# Side-chain substitutions in a nanobody directed at mouse Tldc2

The site considered here on mouse TLD domain-containing protein 2 (Tldc2) posed a problem of desolvation. Its helices and loops mix arginines and acidic residues with a few nonpolar side chains, and a binder covering such a surface must compensate for the water it strips from charged groups.

Target sequence: MEDTLSGEEGEEEEEEEPAPAPAPQDPVEPQLTEASQVLGASEIKQLSLHLPPRVTGHPWSLVFCTSRDGFSLRRLYRQMEGHSGPVLLLLRDQDGQMFGAFSSSAIRLSKGFYGTGETFLFSFSPQLKVFKWTGHNSFFVKGDLDSLMMGSGSGQFGLWLDGDLYHGGSYPCATFNNEVLARREQFCIKELEAWVLS

Starting nanobody (VHH): EVQLLESGGGEVQPGGSLRLSCAASGFTFDDYAISWYRQAPGKQREWVSTIYSGGSTNYAESVKGRFTISRDNAKNTLYLQMSSLRAEDTAVYYCATDVFDSSGEWVDYWGQGTLVTVKP

Folding the sequences together gives this model.
Amino acid sequence: MEDTLSGEEGEEEEEEEPAPAPAPQDPVEPQLTEASQVLGASEIKQLSLHLPPRVTGHPWSLVFCTSRDGFSLRRLYRQMEGHSGPVLLLLRDQDGQMFGAFSSSAIRLSKGFYGTGETFLFSFSPQLKVFKWTGHNSFFVKGDLDSLMMGSGSGQFGLWLDGDLYHGGSYPCATFNNEVLARREQFCIKELEAWVLS
Amino acid sequence: EVQLLESGGGEVQPGGSLRLSCAASGFTFDDYAISWYRQAPGKQREWVSTIYSGGSTNYAESVKGRFTISRDNAKNTLYLQMSSLRAEDTAVYYCATDVFDSSGEWVDYWGQGTLVTVKP
Repeated sequence: MEDTLSGEEGEEEEEEEPAPAPAPQDPVEPQLTEASQVLGASEIKQLSLHLPPRVTGHPWSLVFCTSRDGFSLRRLYRQMEGHSGPVLLLLRDQDGQMFGAFSSSAIRLSKGFYGTGETFLFSFSPQLKVFKWTGHNSFFVKGDLDSLMMGSGSGQFGLWLDGDLYHGGSYPCATFNNEVLARREQFCIKELEAWVLS
Repeated sequence: EVQLLESGGGEVQPGGSLRLSCAASGFTFDDYAISWYRQAPGKQREWVSTIYSGGSTNYAESVKGRFTISRDNAKNTLYLQMSSLRAEDTAVYYCATDVFDSSGEWVDYWGQGTLVTVKP
């Protein structure tokens, strides 16, 4: 298997000692059950390097996408039933920007914020930026009937999506110390996908 | 009970136009987003367009610029004006909505569909 990034030795040697092979850099290539309409192969590979070790080697299974299932947060919640997560949310907005979130658990209706510090936000502009938990609060995910929020503090949300999955917003927030994920604080969603990585 | 009934399908030549209607009853039509979907033979159903309760619209890339979604809240009717039709638009077209029913749950409602055939 010659998929190593660098340092791969190209010579064949017959030696008696059990010397370890050169340690290749083995980036884990995720296996998707179908093609993403949001991210290409390069973006998927880049993003996968930041996922927690517990999802390494698990396929990404598409459980919701707006082009198939329609623009409805309630349908997203319905499609998440029976799944425990973790979940990768991938968005492309009408300006062509790619961004989203990794949630430690399934997206669901909730009375308050839930999740763990494995949760993060990300954007491509065009370089990948990952905004991990700051430790300042635990406001990871909150699912209302008419909105989904990820990250909070000081009255602003790191990522906010409306119940029709048409409008969204992104502001810097204390949970992730993120930049605005889209080109502007307000965006219109072109495509949203939810992937389960179990 | 919530009912959705599509009409207006038929046969048309490439480049032609059709207007689909969806008569809705059993819920407060004005309060809900409502959508068109389509399913071609042997293919997965796909989303076509949504009109939101506030009047904003959204379209699948494959129909943008050719299809126009609208609603008449006084008549509880959803429309899809299709123009510049192509062979790949041949499908059964469905209207659908999510409605909060009297039992306190969101319920997904679909019409029976109307067939659009664009002759090659």

Residues are numbered sequentially along each chain, not by an antibody scheme. All structures and outcomes came from computational prediction, and none was measured in an assay. Each variant was made from, and compared with, the working design, meaning the best design up to that point. The starting nanobody could not be placed reliably on the target.

## 1. V99E + F100W + W106Y + V107F

The V99E + F100W + W106Y + V107F variant was predicted to bind more tightly than the starting nanobody and became the working design. All four substitutions lay in CDR3, where they added a negative charge, exchanged two aromatic side chains and introduced a third. An acid could plausibly suit an arginine-rich site, but the binding geometry remained uncertain, and no single substitution could be credited.

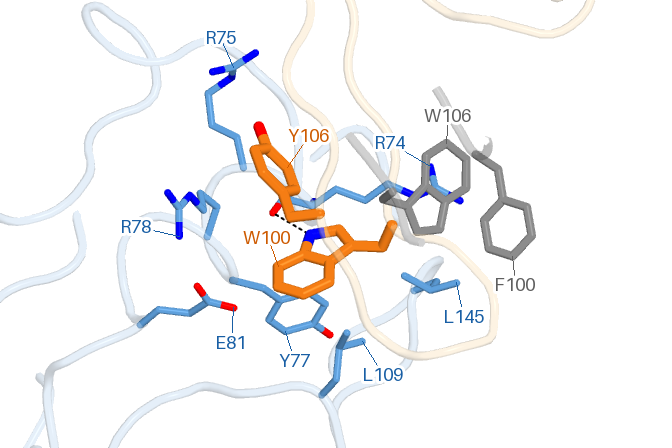
F100W and W106Y near target R74, R78, L109 and L145, with the old binder laid onto the new pose, old side chains in gray, new ones in orange and target residues in blue. In every panel, a dashed line is a polar contact in that particular model; the text counts only contacts that most of the models share.

## 2. T97R + E99V + W100Y

For the T97R + E99V + W100Y variant, the predicted affinity declined, and the working design was retained. CDR3 gained an arginine, lost its new glutamate and received a smaller ring at position 100. The shift toward positive charge may have been unfavorable near the target's arginines, although neither design had a dependable pose in which to check this.

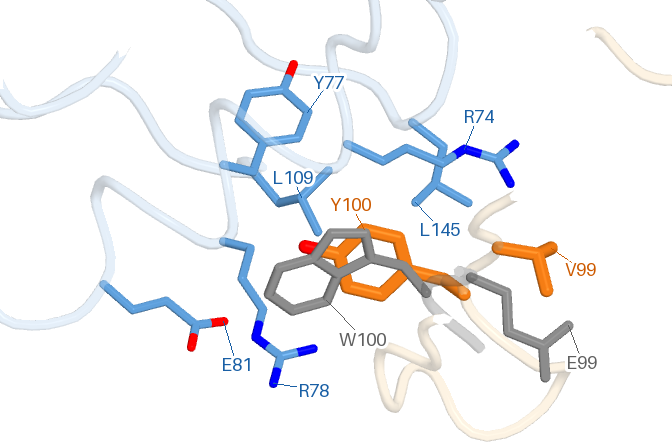
W100Y and E99V with target R74, Y77, R78, E81, L109 and L145.

## 3. F107T

In the F107T variant, the binder's modelled hold on the target was weaker, so F107 stayed. This lone substitution replaced a CDR3 phenyl ring with a small, polar, β-branched side chain. Without a settled pose, a loss of target contact could not be distinguished from an effect on the loop's own shape.

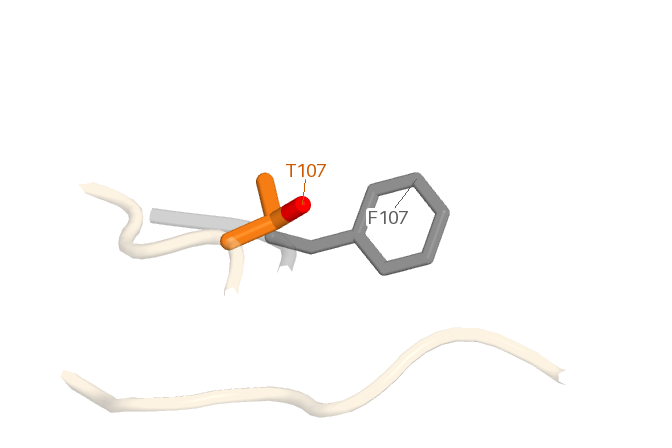
F107T, with no target residue near enough to be drawn.

## 4. E99V + W100Y + E105T

The E99V + W100Y + E105T variant was dropped, as it was predicted to bind worse. It removed two acids from CDR3 and again replaced the indole at position 100 with a phenol. As in variant 2, reduced negative charge was a possible cause, but the two variants also shared W100Y, and no trustworthy contacts were available to separate these effects.

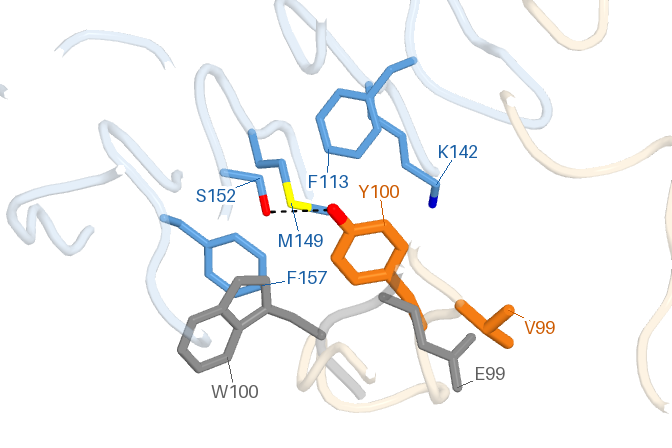
W100Y and E99V, with the old binder laid onto the new pose and target F113, K142, M149, S152 and F157 drawn.

## 5. W100Y + Y106W

If tested, W100Y + Y106W would be expected to come out behind the working design, and it was not carried forward. The substitutions swapped a tryptophan and a tyrosine within CDR3, leaving composition and charge unchanged. Ring placement therefore appeared to matter, although the pose was still too uncertain to show why.

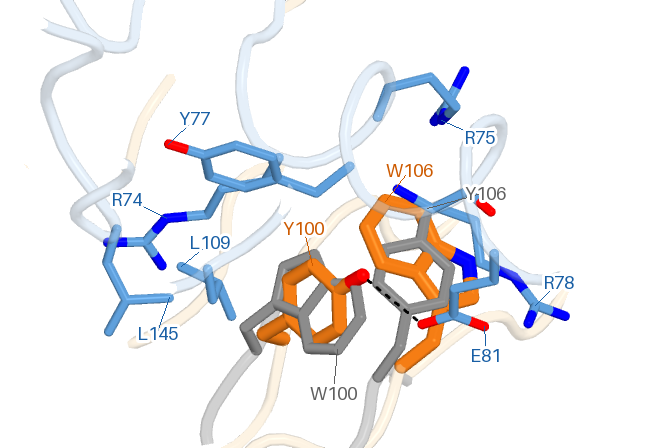
W100Y and Y106W beside target R74, R75, Y77, R78, E81, L109 and L145.

## 6. D30S + A33E + Y106F

The D30S + A33E + Y106F variant was predicted to bind far more tightly than the working design and replaced it. The complex now had a defined geometry. In CDR3, F106 lay against target R74, Y77, R78, E81, L109 and L145, and its backbone formed a hydrogen bond with target E81. The leucines, the tyrosine and the aliphatic stems of the charged residues offered a largely nonpolar surface suited to a phenyl ring.

In CDR1, E33 formed a hydrogen bond with target S72, which an alanine side chain cannot do, while S30 made no persistent contact. Both the new polar bond and the ring packing were plausible contributors, but the three substitutions were not examined separately.

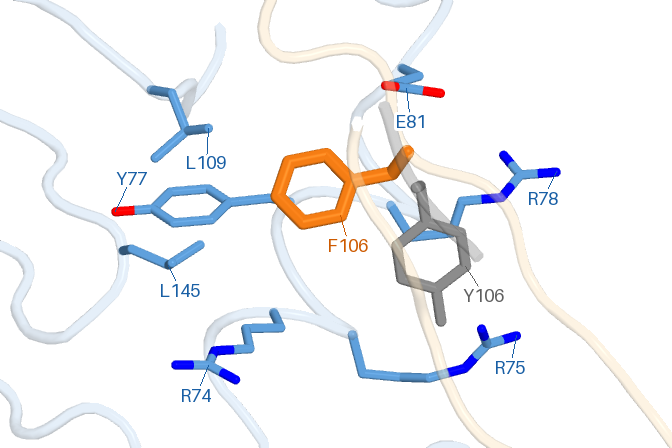
Y106F among target R74, R75, Y77, R78, E81, L109 and L145.

## 7. T97V + F106W

For the T97V + F106W variant, the computed affinity declined sharply, and the working design stood. The larger W106 still reached target R74, Y77 and R78, but it lost the contacts that F106 had made with target E81, L109 and L145, including the backbone hydrogen bond. Binder D98 also ceased to rest against target R75, and binder W100 shifted from target R74 to L109.

New contacts, from binder Y37 to target R75 and from binder N58 to target Y166, evidently did not compensate. Neither threonine nor valine at CDR3 position 97 engaged the target consistently, so any effect there was presumably indirect.

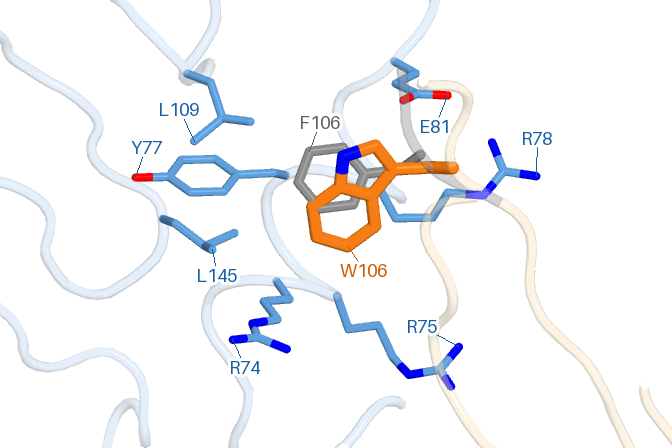
F106W with target R74, R75, Y77, R78, E81, L109 and L145.

## 8. W100F

In the W100F variant, the binder's predicted hold was essentially unchanged, and W100 was retained. The tryptophan had touched target R74 and L145, and phenylalanine kept both while adding target L109. Elsewhere, binder Q44 lost contact with target R68, and binder F106 with target R74. The indole thus seemed dispensable at position 100, where a smaller ring served about as well.

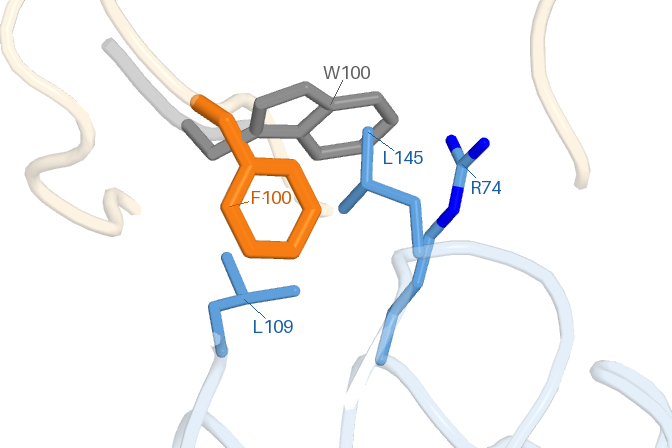
W100F beside target R74, L109 and L145.

## 9. F106W

The F106W variant was set aside, being predicted to bind worse. W106 preserved all the partners of F106 and added a further hydrogen bond to target E81. Binder Y37 and T97 gained hydrogen bonds to target R75, whereas packing was lost between binder D98 and target R75 and between binder Q44 and target R68.

These mixed changes did not clearly explain the decline. It was milder than in variant 7, which suggested that T97V had carried an additional cost in that background.

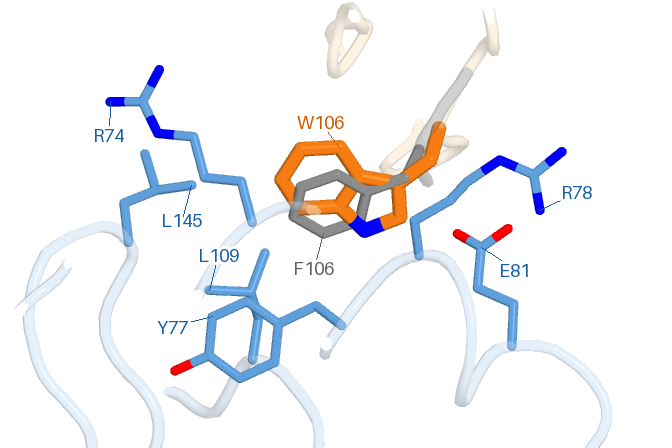
F106W among target R74, Y77, R78, E81, L109 and L145.

## 10. W100Y + E105K + F106W

If tested, W100Y + E105K + F106W would be expected to come out about level with the working design, which was kept. W106 reproduced the contacts of F106, including the backbone hydrogen bond. Y100 leaned on target L109 instead of R74 and L145, and position 105 only grazed target E81, whether as glutamate or lysine. Binder D98 and D108 gained packing against target R78 and R75, respectively.

Because F106W alone had been unfavorable, one or both companion substitutions apparently offset it. A smaller ring at position 100 may have left more room for the indole at 106.

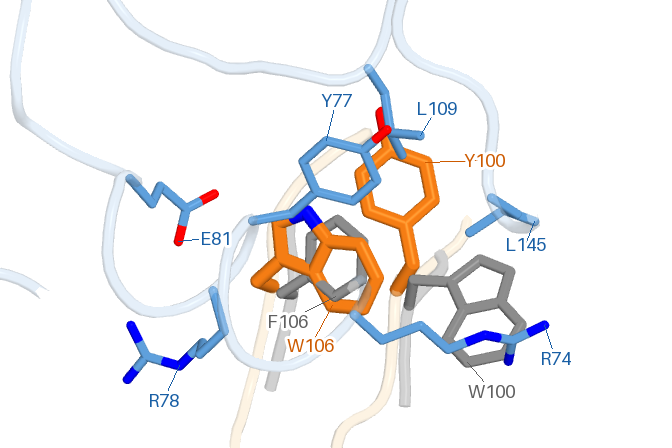
F106W and W100Y with target R74, Y77, R78, E81, L109 and L145.

## 11. S35H + W100Y + E105K + F106W

The S35H + W100Y + E105K + F106W variant was predicted to bind slightly more tightly and became the working design. In CDR1, S35 had made no lasting target contact, whereas the longer H35 reached target R75. Framework Y37 gained a hydrogen bond to the same arginine. Y100 again moved to target L109, and K105 remained peripheral. W106 covered target R74, Y77, R78, L109 and L145 but lacked the contacts of F106 with target E81.

Only S35H distinguished this variant from variant 10, so the small advantage was attributable to the histidine, probably through its ring packing against the arginine. The Y37 bond was no guarantee of improvement, having also appeared in variants 7 and 9.

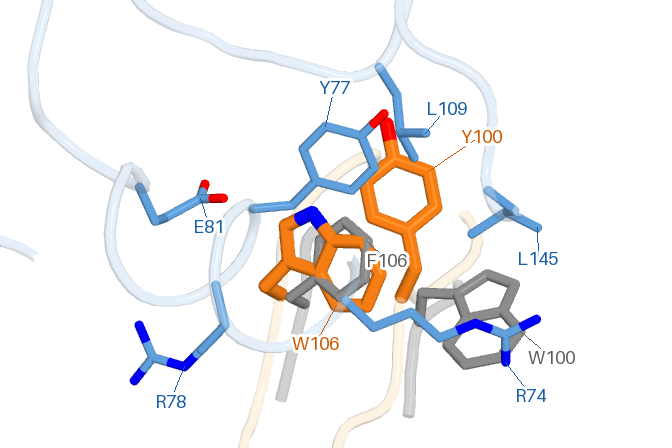
F106W and W100Y beside target R74, Y77, R78, E81, L109 and L145.

## 12. T97V + F107T

For the T97V + F107T variant, the predicted affinity held roughly steady, and neither substitution was adopted. Position 97 had no stable target contact before or after, and position 107 merely brushed target R78 with either side chain. This fitted a neutral result, yet F107T had been unfavorable in variant 3, and T97V apparently so in variant 7. Their effects seemed to depend on the surrounding sequence.

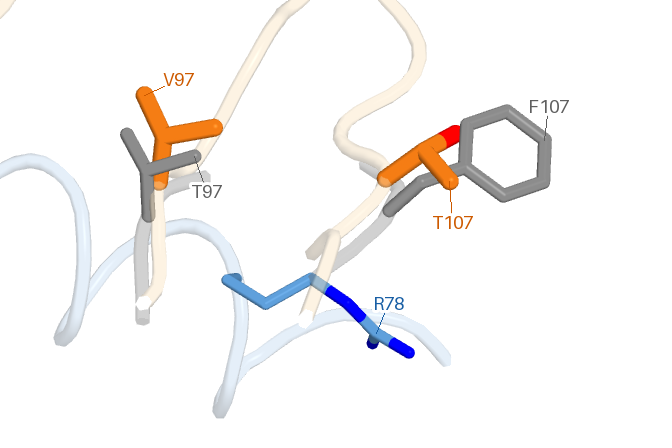
F107T and T97V with target R78.

## 13. D108E

In the D108E variant, the binder's modelled hold was slightly weaker, so D108 stayed. This CDR3 aspartate formed salt bridges with target R75 and R78 and also fitted against the latter. Glutamate kept both bridges but lost the packing, suggesting that its extra methylene group made for a less snug fit. New contacts elsewhere, including a salt bridge from binder R45 to target D69, did not make up the difference.

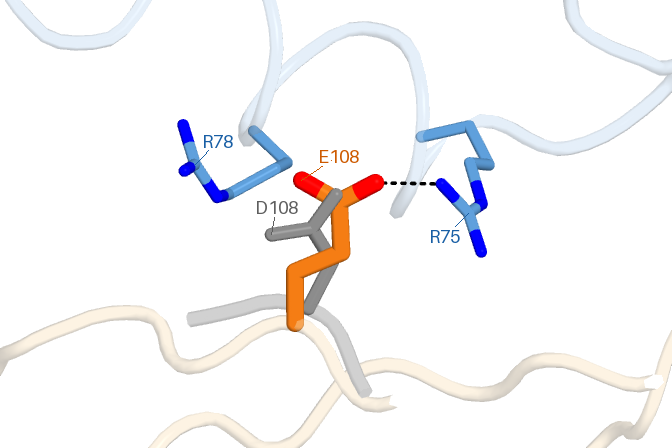
D108E with target R75 and R78.

## 14. H35T + W106I

The H35T + W106I variant was dropped, as it was computed to bind worse. T35 no longer reached target R75, and binder Y37 lost its hydrogen bond to that residue. I106 touched target R78 and L109 and regained the backbone hydrogen bond to target E81, but gave up target R74, Y77 and L145.

Binder Y100 moved from target L109 to R74 and L145, while framework W47 lost contact with target D69. Both smaller side chains covered less of the site, and either could have caused the decline.

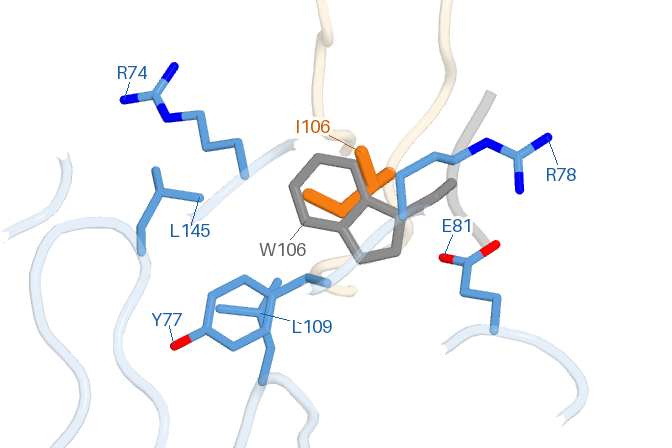
W106I among target R74, Y77, R78, E81, L109 and L145.

## The resulting design and the preferences of the site

The best design overall was variant 11, which had a confidently modelled interface and was predicted to bind far better than the starting nanobody. Its net substitutions were D30S + A33E + S35H + V99E + F100Y + E105K + V107F, position 106 having returned to tryptophan.

Final sequence: EVQLLESGGGEVQPGGSLRLSCAASGFTFSDYEIHWYRQAPGKQREWVSTIYSGGSTNYAESVKGRFTISRDNAKNTLYLQMSSLRAEDTAVYYCATDEYDSSGKWFDYWGQGTLVTVKP

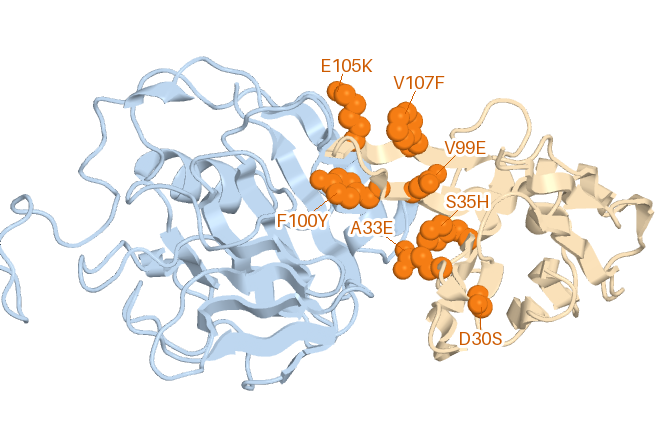
The whole final complex, with the target in pale blue, the binder in pale orange and side chains that differ from the start as orange spheres.

The predictions favored a binder that surrounded target R75 with complementary groups: salt bridges from D98 and D108, a ring at H35 and a hydrogen bond from Y37. At binder position 108, which also bridged to target R78, aspartate was slightly preferred to glutamate. Binder E33 supplied a hydrogen bond to target S72. Binder Q44, W47 and Y52 extended the interface over target R68 to F71 and D164, although these, like Y37 and D98, were never varied.

The patch around target Y77, L109 and L145 was best served by aromatic residues at binder positions 100 and 106, chosen together. F106 paired with either W100 or F100, while W106 fared best alongside Y100, K105 and H35. The predictions argued against tryptophan at both positions, and against shrinking positions 35 and 106 together. More tentatively, they disfavored combinations that removed binder E99, and they tolerated V97 and T107 only as a pair in the final background.